The target is a glutaredoxin family protein from Alicyclobacillus.

Target sequence (residues cited without a prefix): MSSNPRVVVYSSPTCSDCNAGKKFLTEHNIDYVDHDVSQQSEADALKKLTGKSIVPTFVINDKILYGFAASREEIEGLLLKSRS

Starting antibody Fv (heavy chain H: and light chain L:, each numbered sequentially): VH: QVQLVQSGAEVKKPGASVKVSCKASGYTFTDYHIHWVRQAPGQGLEWMGTIYPRIGHINYAQKFQGRVSMTRDTSTSTVYMELSSLRYEDTAVYYCAREEIDDGLYSSPYAYDYFEYWGQGTLVTVSS VL: QSVLTQPASVSGSPGQSITISCTGTSSGNGKIKFVSWYQQHPGKAPKLMIYEVSKRPSGVSSRFSGSKSGNTASLTISGLQAEDEADYYCFSELSIDRAVFGGGTKLTVL

Computed backbone of the complex, before any changes:
């Protein structure tokens, strides 16, 4: 839908903050694309996209947010604020 | 080899705006964040914000939110910092600095920013 | 005032060692994880001396060393020389929109 945000997550399977963020998305029925940066091509893509190597990195409607715990309030605002 | 060359000194009146340029050379411009740092006469360094030139992603220091604008032109490898509604206390030397990249993977956005390459500084004087 | 606290000044004689401290807050957004240190001579841009707490860039003298204990980072300059007289700043990124320099320390070589 045009009102649904596009959500992409760059994550690592061993990253607890990544897993918390993905759990949050799943619990709120938010579709997302996961890029597993344990694969070098995905790590390279993250570095090229952001200039940083931070996981998790969320891309929501072209807005880039670093860390789930650190960005939780803003993520909630972008994804839960006005869903109709 | 890596160089950041800034525009020349400026004198402005209170209420005006100033736009400082920082031209990068000797590296892939779009791969590195550029930060802006200022220093008032006799004072310490004050971080103003950062831009990632590939996509124009920006983080501004809270103090400057609403008055600062950072842009870039990838065709000229140049970043710009514009400060509006100038006050006497905005008199300072303004520096651009390149954030270094390392190969680490970090689960904290607070980790590893440091600046090996700096511009020469641009003096902006606000006076009536 | 910066959340990274440095002494306003330190002094030493040639040949001595001195230490400059940089202390964050013990909680919240003021905790130091990593720090870099910058030397600034009058009229010059800052120069990176230490990054990631204790690493030296190529070309920086081994007289400069860095360490961290708890929430205090330290820059140590051994074998103090006249050219070490400068201002020194610590820097840490404390949050997404809060990268912070310490207030600076003026080192005088007597």
């Amino acid at each position: 839908m045009s009102s649904n945000p596009r959500v992409v997550v760059y994550s690592s399977p061993t990253c607890s903050d990544c897993n918390a963020g993905k759990k949050f998305l799943t619990e709120h029925n938010i579709d997302y694309v996961d890029h597993d940066v344990s694969q070098q091509s995905e790590a390279d893509a993250l570095k090229k996209l952001t200039g940083k190597s931070i996981v998790p990195t969320f891309v929501i409607n072209d807005k880039i947010l670093y860390g789930f715990a650190a960005s939780r309030e803003e993520i909630e605002g972008l994804l839960l604020k006005s869903r109709s | 080899q890596v160089q950041l060359v800034q525009s020349g000194a400026e004198v402005k009146k209170p209420g005006a705006s100033v736009k400082v340029s920082c031209k990068a050379s000797g590296y892939t411009f779009t791969d590195y964040h550029i930060h802006w740092v200022r220093q008032a006469p006799g004072q310490g360094l004050e971080w103003m914000g950062t831009i990632y030139p590939r996509i124009g992603h920006i983080n501004y220091a809270q103090k400057f939110q609403g008055r600062v604008s950072m842009t870039r032109d990838t065709s000229t490898s140049t970043v710009y910092m514009e400060l509006s509604s100038l006050r006497y206390e905005d008199t300072a030397v303004y520096y651009c600095a390149r954030e270094e990249i390392d190969d680490g993977l970090y689960s904290s956005p607070y980790a590893y920013d440091y600046f090996e390459y700096w511009g020469q500084g641009t003096l902006v004087t606000v006076s009536s | 005032q910066s959340v990274l606290t440095q002494p306003a000044s330190v002094s030493g004689s040639p040949g001595q060692s001195i230490t400059i401290s940089c202390t964050g807050t013990s909680s919240g957004n003021g905790k130091i994880k990593f720090v870099s240190w910058y030397q600034q001579h009058p009229g010059k841009a800052p120069k990176l001396m230490i990054y990631e707490v204790s690493k030296r860039p190529s070309g920086v003298s081994s007289r400069f060393s860095g360490s961290k204990s708890g929430n205090t980072a330290s820059l140590t300059i051994s074998g103090l020389q006249a050219e070490d007289e400068a201002d020194y700043y610590c820097f840490s990124e404390l949050s997404i929109d809060r990268a912070v320099f310490g207030g600076g320390t003026k080192l005088t070589v007597l």

All structures and effects on binding are computed rather than measured, and may be mistaken.

## Mutant 1: H:Y52N + H:I101T

In the starting design, the first reference, H:Tyr52 of CDR-H2 covers Leu49, Thr50 and Gly51 and hydrogen-bonds to the Lys48 and Gly51 backbone. H:Ile101 of CDR-H3 rests against Lys47. The pair is computed to be strongly unfavorable. No reliable binding mode emerges, possibly because both smaller side chains give up nonpolar surface.

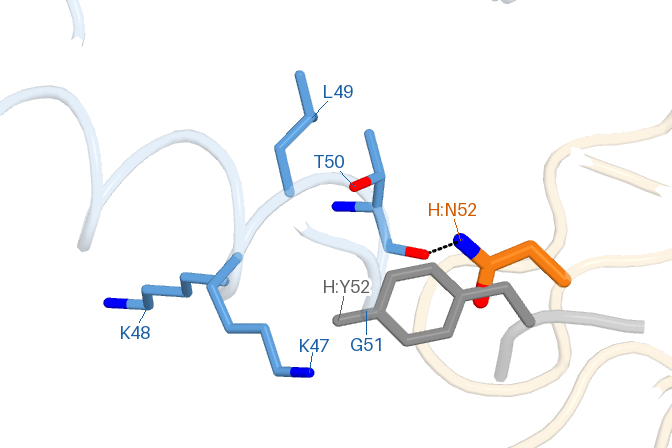
H:Y52N beside target residues Lys47 to Gly51, with the old side chain gray, the new one orange and the target blue. Dashes in these pictures mark polar contacts in a single prediction; the discussion ignores those that don't recur across predictions.

## Mutant 2: H:S107F + H:S108Y

In CDR-H3, H:Ser107 only grazes Cys15 and Val55, and H:Ser108 grazes Ile54. These changes are expected to help, and the mutant becomes the reference. H:Phe107 lies against Thr14, Cys15 and Val55. H:Tyr108 meets Ile54, Tyr66, Gly67 and Ala70 and forms a main-chain hydrogen bond with Val55, while H:Pro109 loses contact with Tyr66. The rings probably bury largely nonpolar surface that the serines left open.

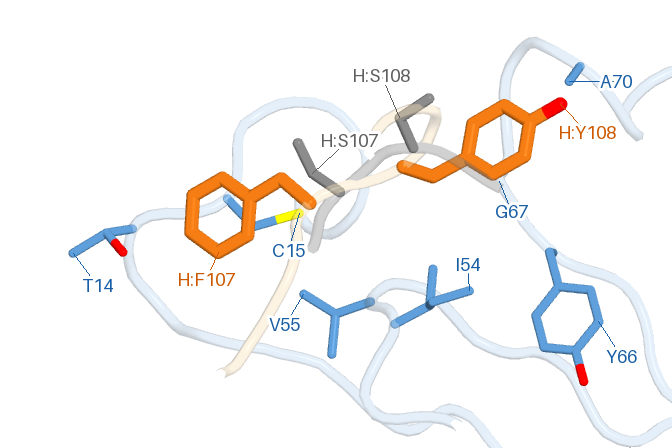
H:S107F + H:S108Y with Thr14, Cys15, Ile54, Val55 and Tyr66.

## Mutant 3: H:Y52R + H:R54A

H:Tyr52 covers Leu49 to Gly51, and both it and H:Arg54 hydrogen-bond to the Lys48 backbone. H:Arg54 also leans on that lysine despite their like charges. Replacing both is expected to hurt badly. The complex cannot be placed with confidence, suggesting that these contacts matter more than any repulsion relieved at H:54.

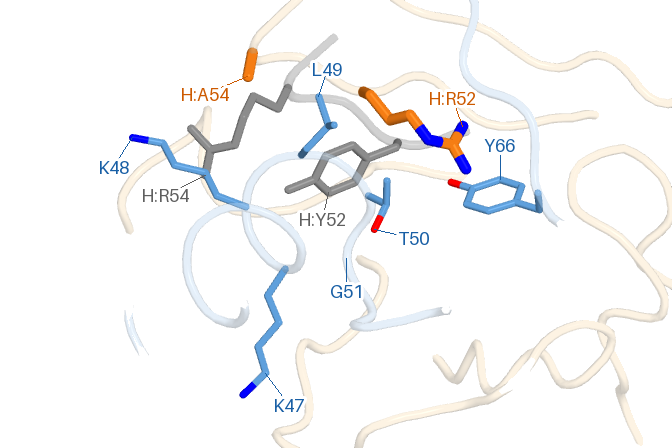
H:Y52R + H:R54A with Lys47 to Gly51 and Tyr66.

## Mutant 4: H:Y52D + H:H57Q + H:D102G

Besides the H:Tyr52 contacts with Lys48 to Gly51, this mutant concerns H:His57, which brushes Tyr66, and H:Asp102, whose backbone bonds to Lys47. The combination is computed to be unfavorable. H:Asp52 hardly reaches Thr50 and Ile64, while H:Gly102 keeps the backbone bond. H:Gln57 bonds to the Ile64 backbone, H:Asp31 pairs with Lys48, and H:Arg54 gains a bond to the Leu49 backbone. These gains apparently do not make up for the missing ring.

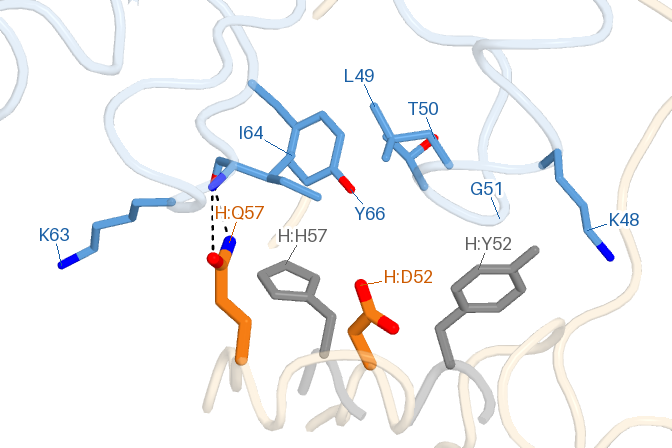
H:Y52D + H:H57Q with Lys48 to Gly51, Ile64 and Tyr66.

## Mutant 5: H:Y52M + H:R54S + L:I96T

H:Tyr52 and H:Arg54 hold the Lys48 to Gly51 segment, and L:Ile96 of CDR-L3 touches Lys52 and Tyr66. A large unfavorable effect is computed, with no dependable placement of the antibody. Methionine is nonpolar but lacks tyrosine's flat ring and hydroxyl, although the other two changes may share the cost.

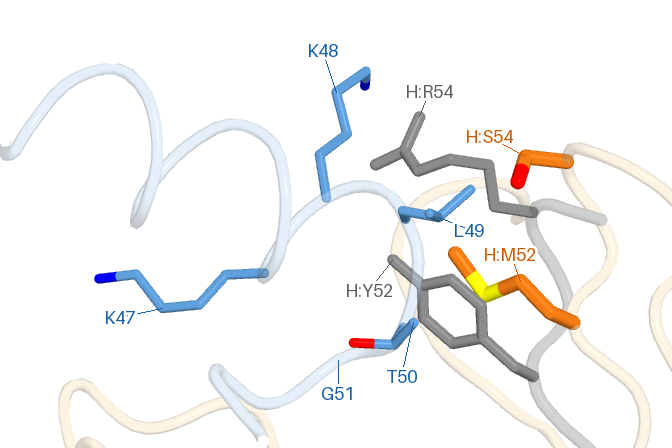
H:Y52M + H:R54S with Lys47 to Gly51.

## Mutant 6: H:I101L + H:F107P

H:Ile101 contacts Lys47, and H:Phe107 covers Thr14, Cys15 and Val55. Together the changes are expected to hurt. H:Leu101 merely skims Gly51 and H:Pro107 skims Val55, though H:His57 settles against Tyr66. Lost packing at both changed sites is the likely cause.

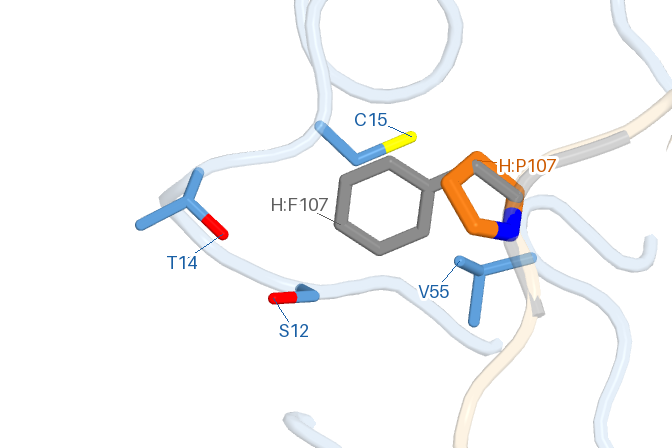
H:F107P with Ser12, Thr14, Cys15 and Val55.

## Mutant 7: H:H57K + H:L105I

H:His57 of CDR-H2 has marginal contact with Tyr66, and H:Leu105 of CDR-H3 sits on Val37 and Val55. This pair is computed to be favorable and is carried forward as the reference. H:Lys57 now lies against Tyr66, and H:Ile105 keeps both valine contacts. Lysine's long chain may reach the ring better, but neither change is tested alone.

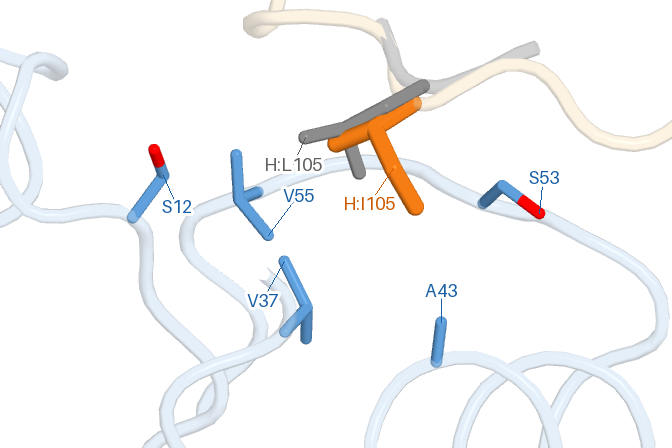
H:L105I with Val37, Ala43, Ser53 and Val55.

## Mutant 8: H:H33D + L:D97K

H:His33 of CDR-H1 bonds to the Thr50 backbone and rests on Gly51 and Lys52, whereas L:Asp97 has no persistent target contact. The computed effect is unfavorable. H:Asp33 only brushes Thr50 and Gly51, and L:Lys97 remains out of contact. H:Tyr106 gains contact with Lys52 and Ile54, but H:Ile105 leaves Val55 and H:Asp103 approaches the like-charged Asp44. Aspartate probably cannot replace the imidazole's packing and hydrogen bond.

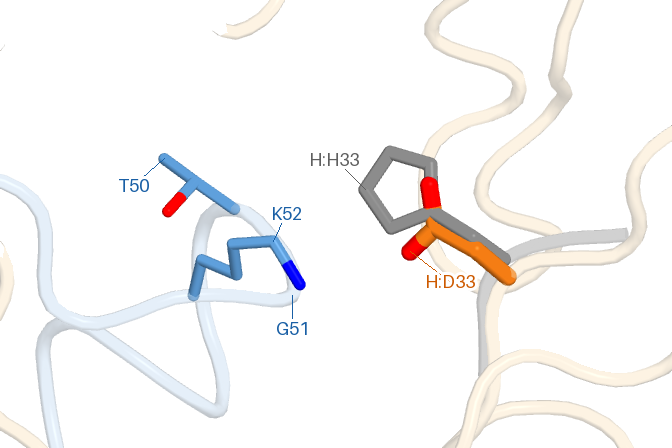
H:H33D with Thr50, Gly51 and Lys52.

## Mutant 9: H:Y106E + H:Y108K

H:Tyr106 makes main-chain hydrogen bonds with Ser53 and Val55. H:Tyr108 also bonds to Val55 and fills the patch around Ile54 and Tyr66. Charges at these positions are expected to hurt severely. Both new residues make only glancing contact, the H:Asp103 salt bridge to Lys47 breaks, and H:Ile105 and H:Phe107 each lose a contact. Much of CDR-H3 appears to loosen.

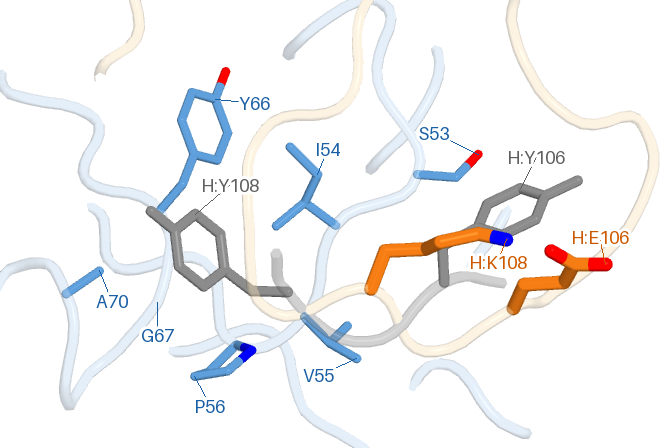
H:Y106E + H:Y108K with Ser53 to Pro56, Tyr66, Gly67 and Ala70.

## Mutant 10: H:Y106E + H:F107Y

H:Tyr106 pairs with the Ser53 and Val55 backbone, and H:Phe107 rests on Thr14, Cys15 and Val55. The mutant is computed to be unfavorable. Yet H:Glu106 keeps the backbone bonds, H:Tyr107 adds hydrogen bonds to Ser12 and Thr14, and H:Lys57 reaches Ile64. The contacts do not explain the loss.

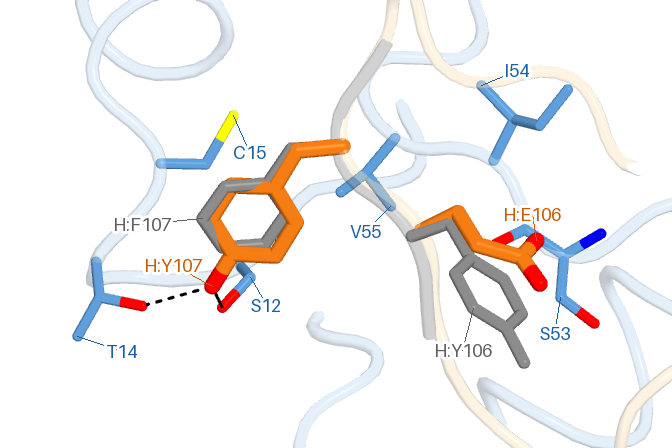
H:Y106E + H:F107Y with Ser12, Thr14, Cys15 and Ser53 to Val55.

## Mutant 11: H:A111Y + L:R98T

H:Ala111 of CDR-H3 touches Ile54, and L:Arg98 has no lasting target contact. The pair is computed to be about neutral and is not kept. H:Tyr111 still touches Ile54 and L:Thr98 stays clear, so the ring seems to fit without finding new partners.

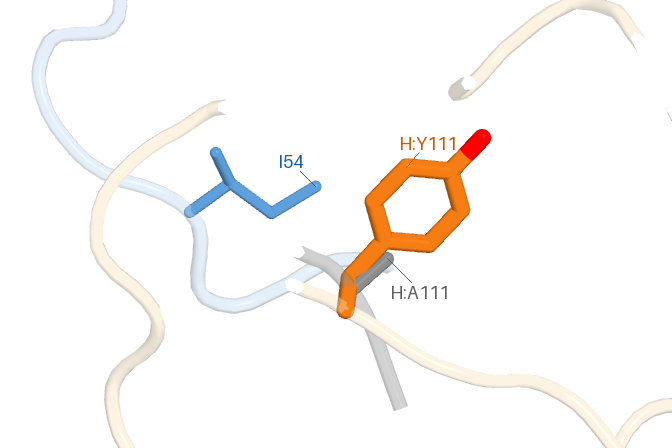
H:A111Y with Ile54.

## Mutant 12: H:I55L + H:E99L

H:Ile55 of CDR-H2 lightly touches Leu49 and Ile64, while H:Glu99 of CDR-H3 forms a salt bridge with Lys52. These changes are expected to hurt considerably. H:Leu55 behaves like its predecessor, but H:Leu99 loses the target. The bonds from H:His33 to Thr50 and from H:Asp102 and H:Asp103 to Lys47 also disappear, suggesting that the salt bridge helps position its neighbors.

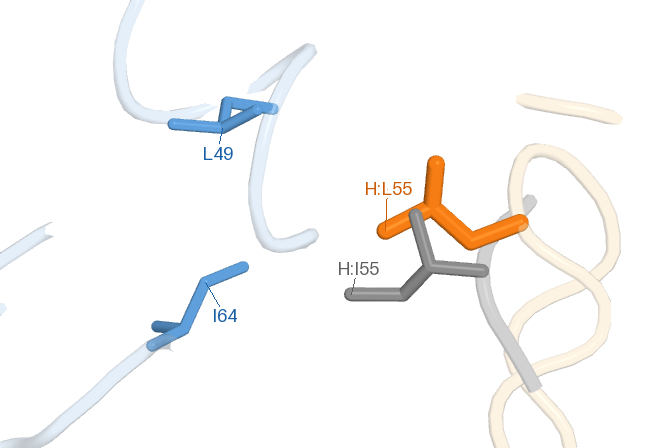
H:I55L with Leu49 and Ile64.

## Mutant 13: H:I101Q + H:G104K + H:A111Y

In CDR-H3, H:Ile101 rests on Lys47, H:Gly104 grazes Ser53 and H:Ala111 touches Ile54. The three changes are expected to help, giving a new reference. H:Gln101 keeps the Lys47 contact and adds a hydrogen bond to the Gly51 backbone, while H:Lys104 and H:Tyr111 touch the same residues as before. The new bond is a plausible source of the gain, but no mutant isolates it.

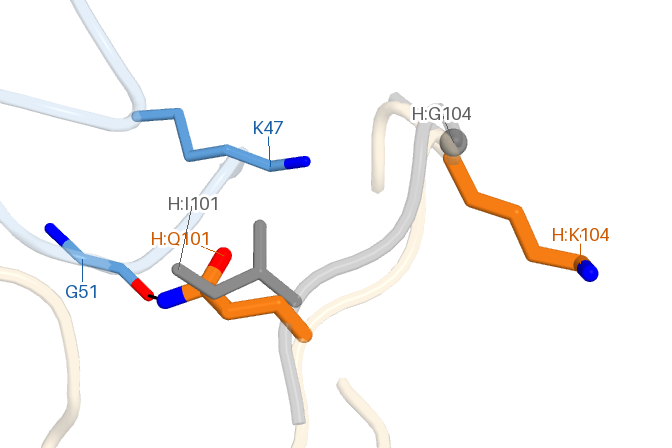
H:I101Q + H:G104K with Lys47 and Gly51.

## Mutant 14: H:E99W + H:Y108F + L:I96V

H:Glu99 pairs with Lys52, H:Tyr108 occupies the patch around Ile54 and Tyr66, and L:Ile96 touches Tyr66. This set is computed to be unfavorable. H:Phe108 preserves the tyrosine's contacts and L:Val96 adds Lys52 and Ile54, but H:Trp99 scarcely meets Lys52. H:Gln101 trades its Gly51 bond and Lys47 packing for bonds to Lys47 and Ser53. Losing the H:Glu99 salt bridge is the likeliest cost, perhaps softened by a new one between L:Glu93 and Lys52.

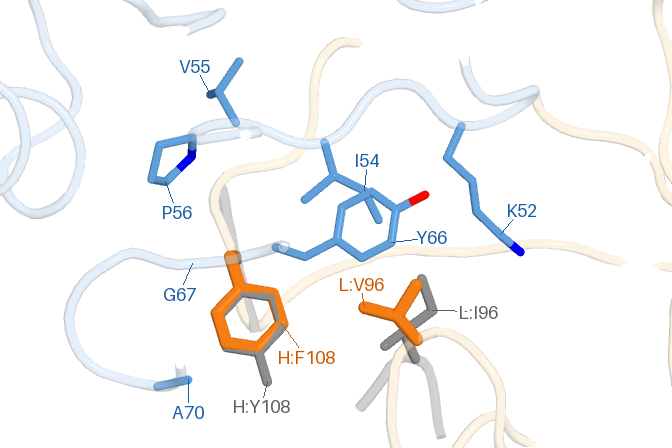
H:Y108F + L:I96V with Lys52, Ile54, Val55 and Tyr66.

## Mutant 15: H:D102L + H:Y108R

The H:Asp102 backbone bonds to Lys47, and H:Tyr108 spans Ile54, Tyr66, Gly67 and Ala70. The result is computed to be highly unfavorable. H:Leu102 retains its bond, but H:Arg108 only skims Ile54 and Val55, and H:Phe107 leaves Thr14. As with lysine, a flexible charged chain seems ill suited to this nonpolar patch.

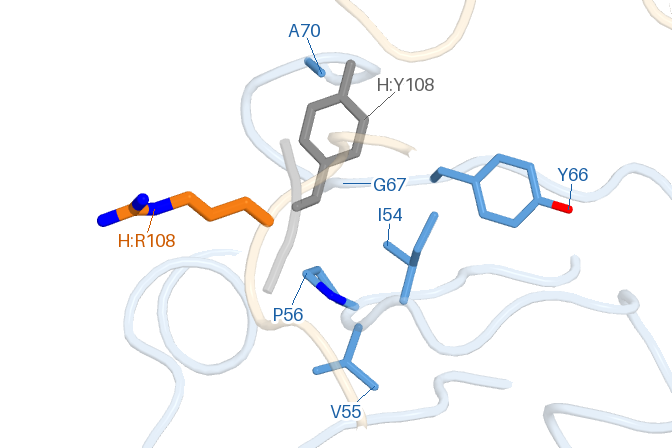
H:Y108R with Ile54 to Pro56, Tyr66, Gly67 and Ala70.

## Mutant 16: H:D103V + H:F107A

H:Asp103 forms a salt bridge with Lys47, and H:Phe107 now covers Ser12, Thr14, Cys15 and Val55. Changing both is expected to hurt greatly. H:Val103 has no stable contact, and H:Ala107 just brushes Cys15 and Val55. The lost charge pair and lost ring probably both contribute.

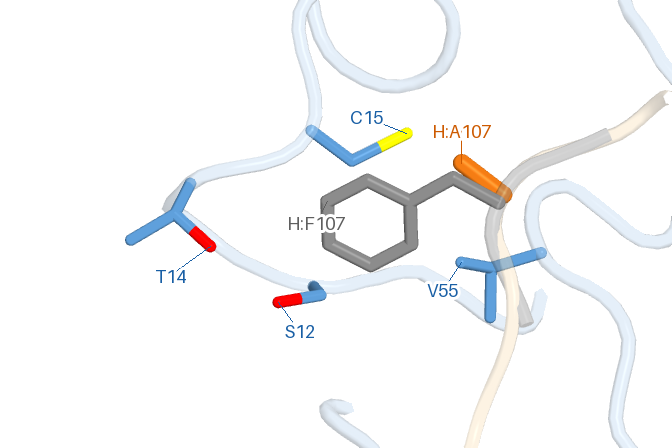
H:F107A with Ser12, Thr14, Cys15 and Val55.

## Mutant 17: H:Q101Y + H:I105M

H:Gln101 touches Lys47 and bonds to Gly51, while H:Ile105 sits among Val37, Ala43 and Val55. The changes are computed to be unfavorable. H:Met105 additionally reaches Leu46, Ser53 and Ile54, and H:Tyr101 keeps Lys47 but loses the Gly51 bond. That loss, or the cost of ordering a flexible methionine, may outweigh the wider contact.

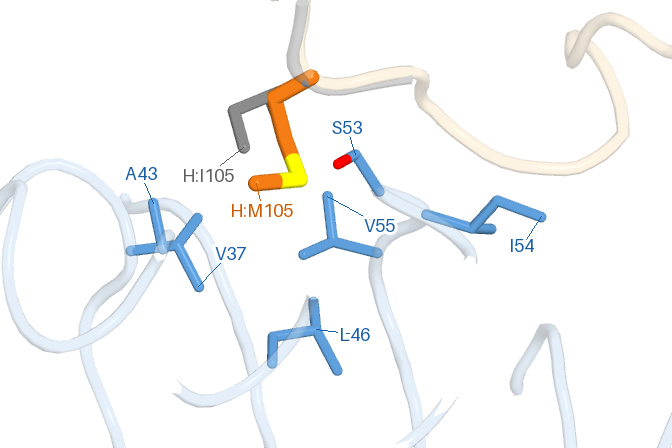
H:I105M with Val37, Ala43, Leu46 and Ser53 to Val55.

## Mutant 18: H:Y106E + H:Y111F

H:Tyr106 bonds through its backbone to Ser53 and Val55, and H:Tyr111 touches Ile54. This pair is expected to hurt substantially. Both new residues keep those contacts, which leaves the drop unexplained. All three mutants with H:Glu106 fare worse, hinting that the tyrosine supports the loop or that a charge is costly here.

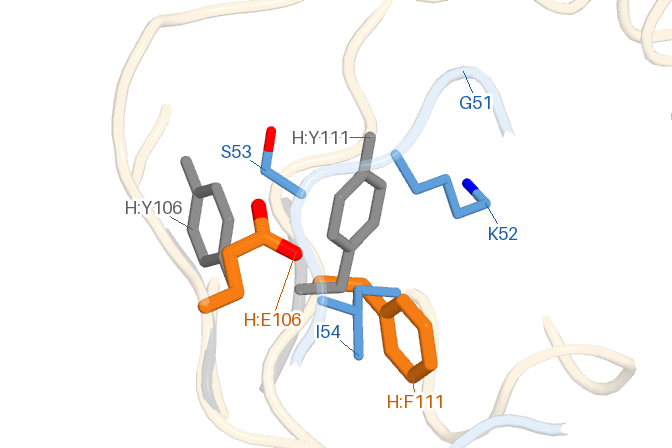
H:Y106E + H:Y111F with Gly51 to Ile54.

## Final design

Mutant 13 is the best design overall, computed to be far more favorable than the start and to have a confidently modelled interface. It carries H:H57K + H:I101Q + H:G104K + H:L105I + H:S107F + H:S108Y + H:A111Y.

Final sequence: VH: QVQLVQSGAEVKKPGASVKVSCKASGYTFTDYHIHWVRQAPGQGLEWMGTIYPRIGKINYAQKFQGRVSMTRDTSTSTVYMELSSLRYEDTAVYYCAREEQDDKIYFYPYYYDYFEYWGQGTLVTVSS VL: QSVLTQPASVSGSPGQSITISCTGTSSGNGKIKFVSWYQQHPGKAPKLMIYEVSKRPSGVSSRFSGSKSGNTASLTISGLQAEDEADYYCFSELSIDRAVFGGGTKLTVL

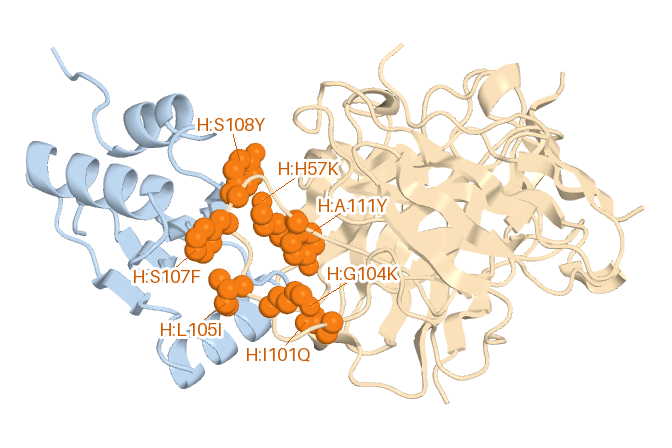
The final complex, with the target pale blue, the antibody pale orange and the side chains that differ from the start as orange spheres.

## What the predictions favor

The predictions favor a CDR-H3 that pairs its backbone with Ser53 and Val55 and covers the nonpolar surface nearby. This means phenylalanine at H:107 over Cys15, an aromatic ring at H:108 against Ile54 and Tyr66, a branched aliphatic residue at H:105 by Val37, and tyrosine retained at H:106.

Along Lys47 to Lys52, they favor H:His33, H:Tyr52, H:Arg54 and H:Gln101 as hydrogen-bond partners for the target backbone. Acidic side chains belong at H:99 and H:113 for Lys52, and at H:103 for Lys47.

Changes to avoid include replacing H:Tyr52 or H:His33, shrinking H:107, placing glutamate at H:106 or a positive charge at H:108, and removing the acids at H:99 or H:103. Extra contacts alone do not ensure better predicted binding, and because every mutant combines changes, each single-position preference remains an inference.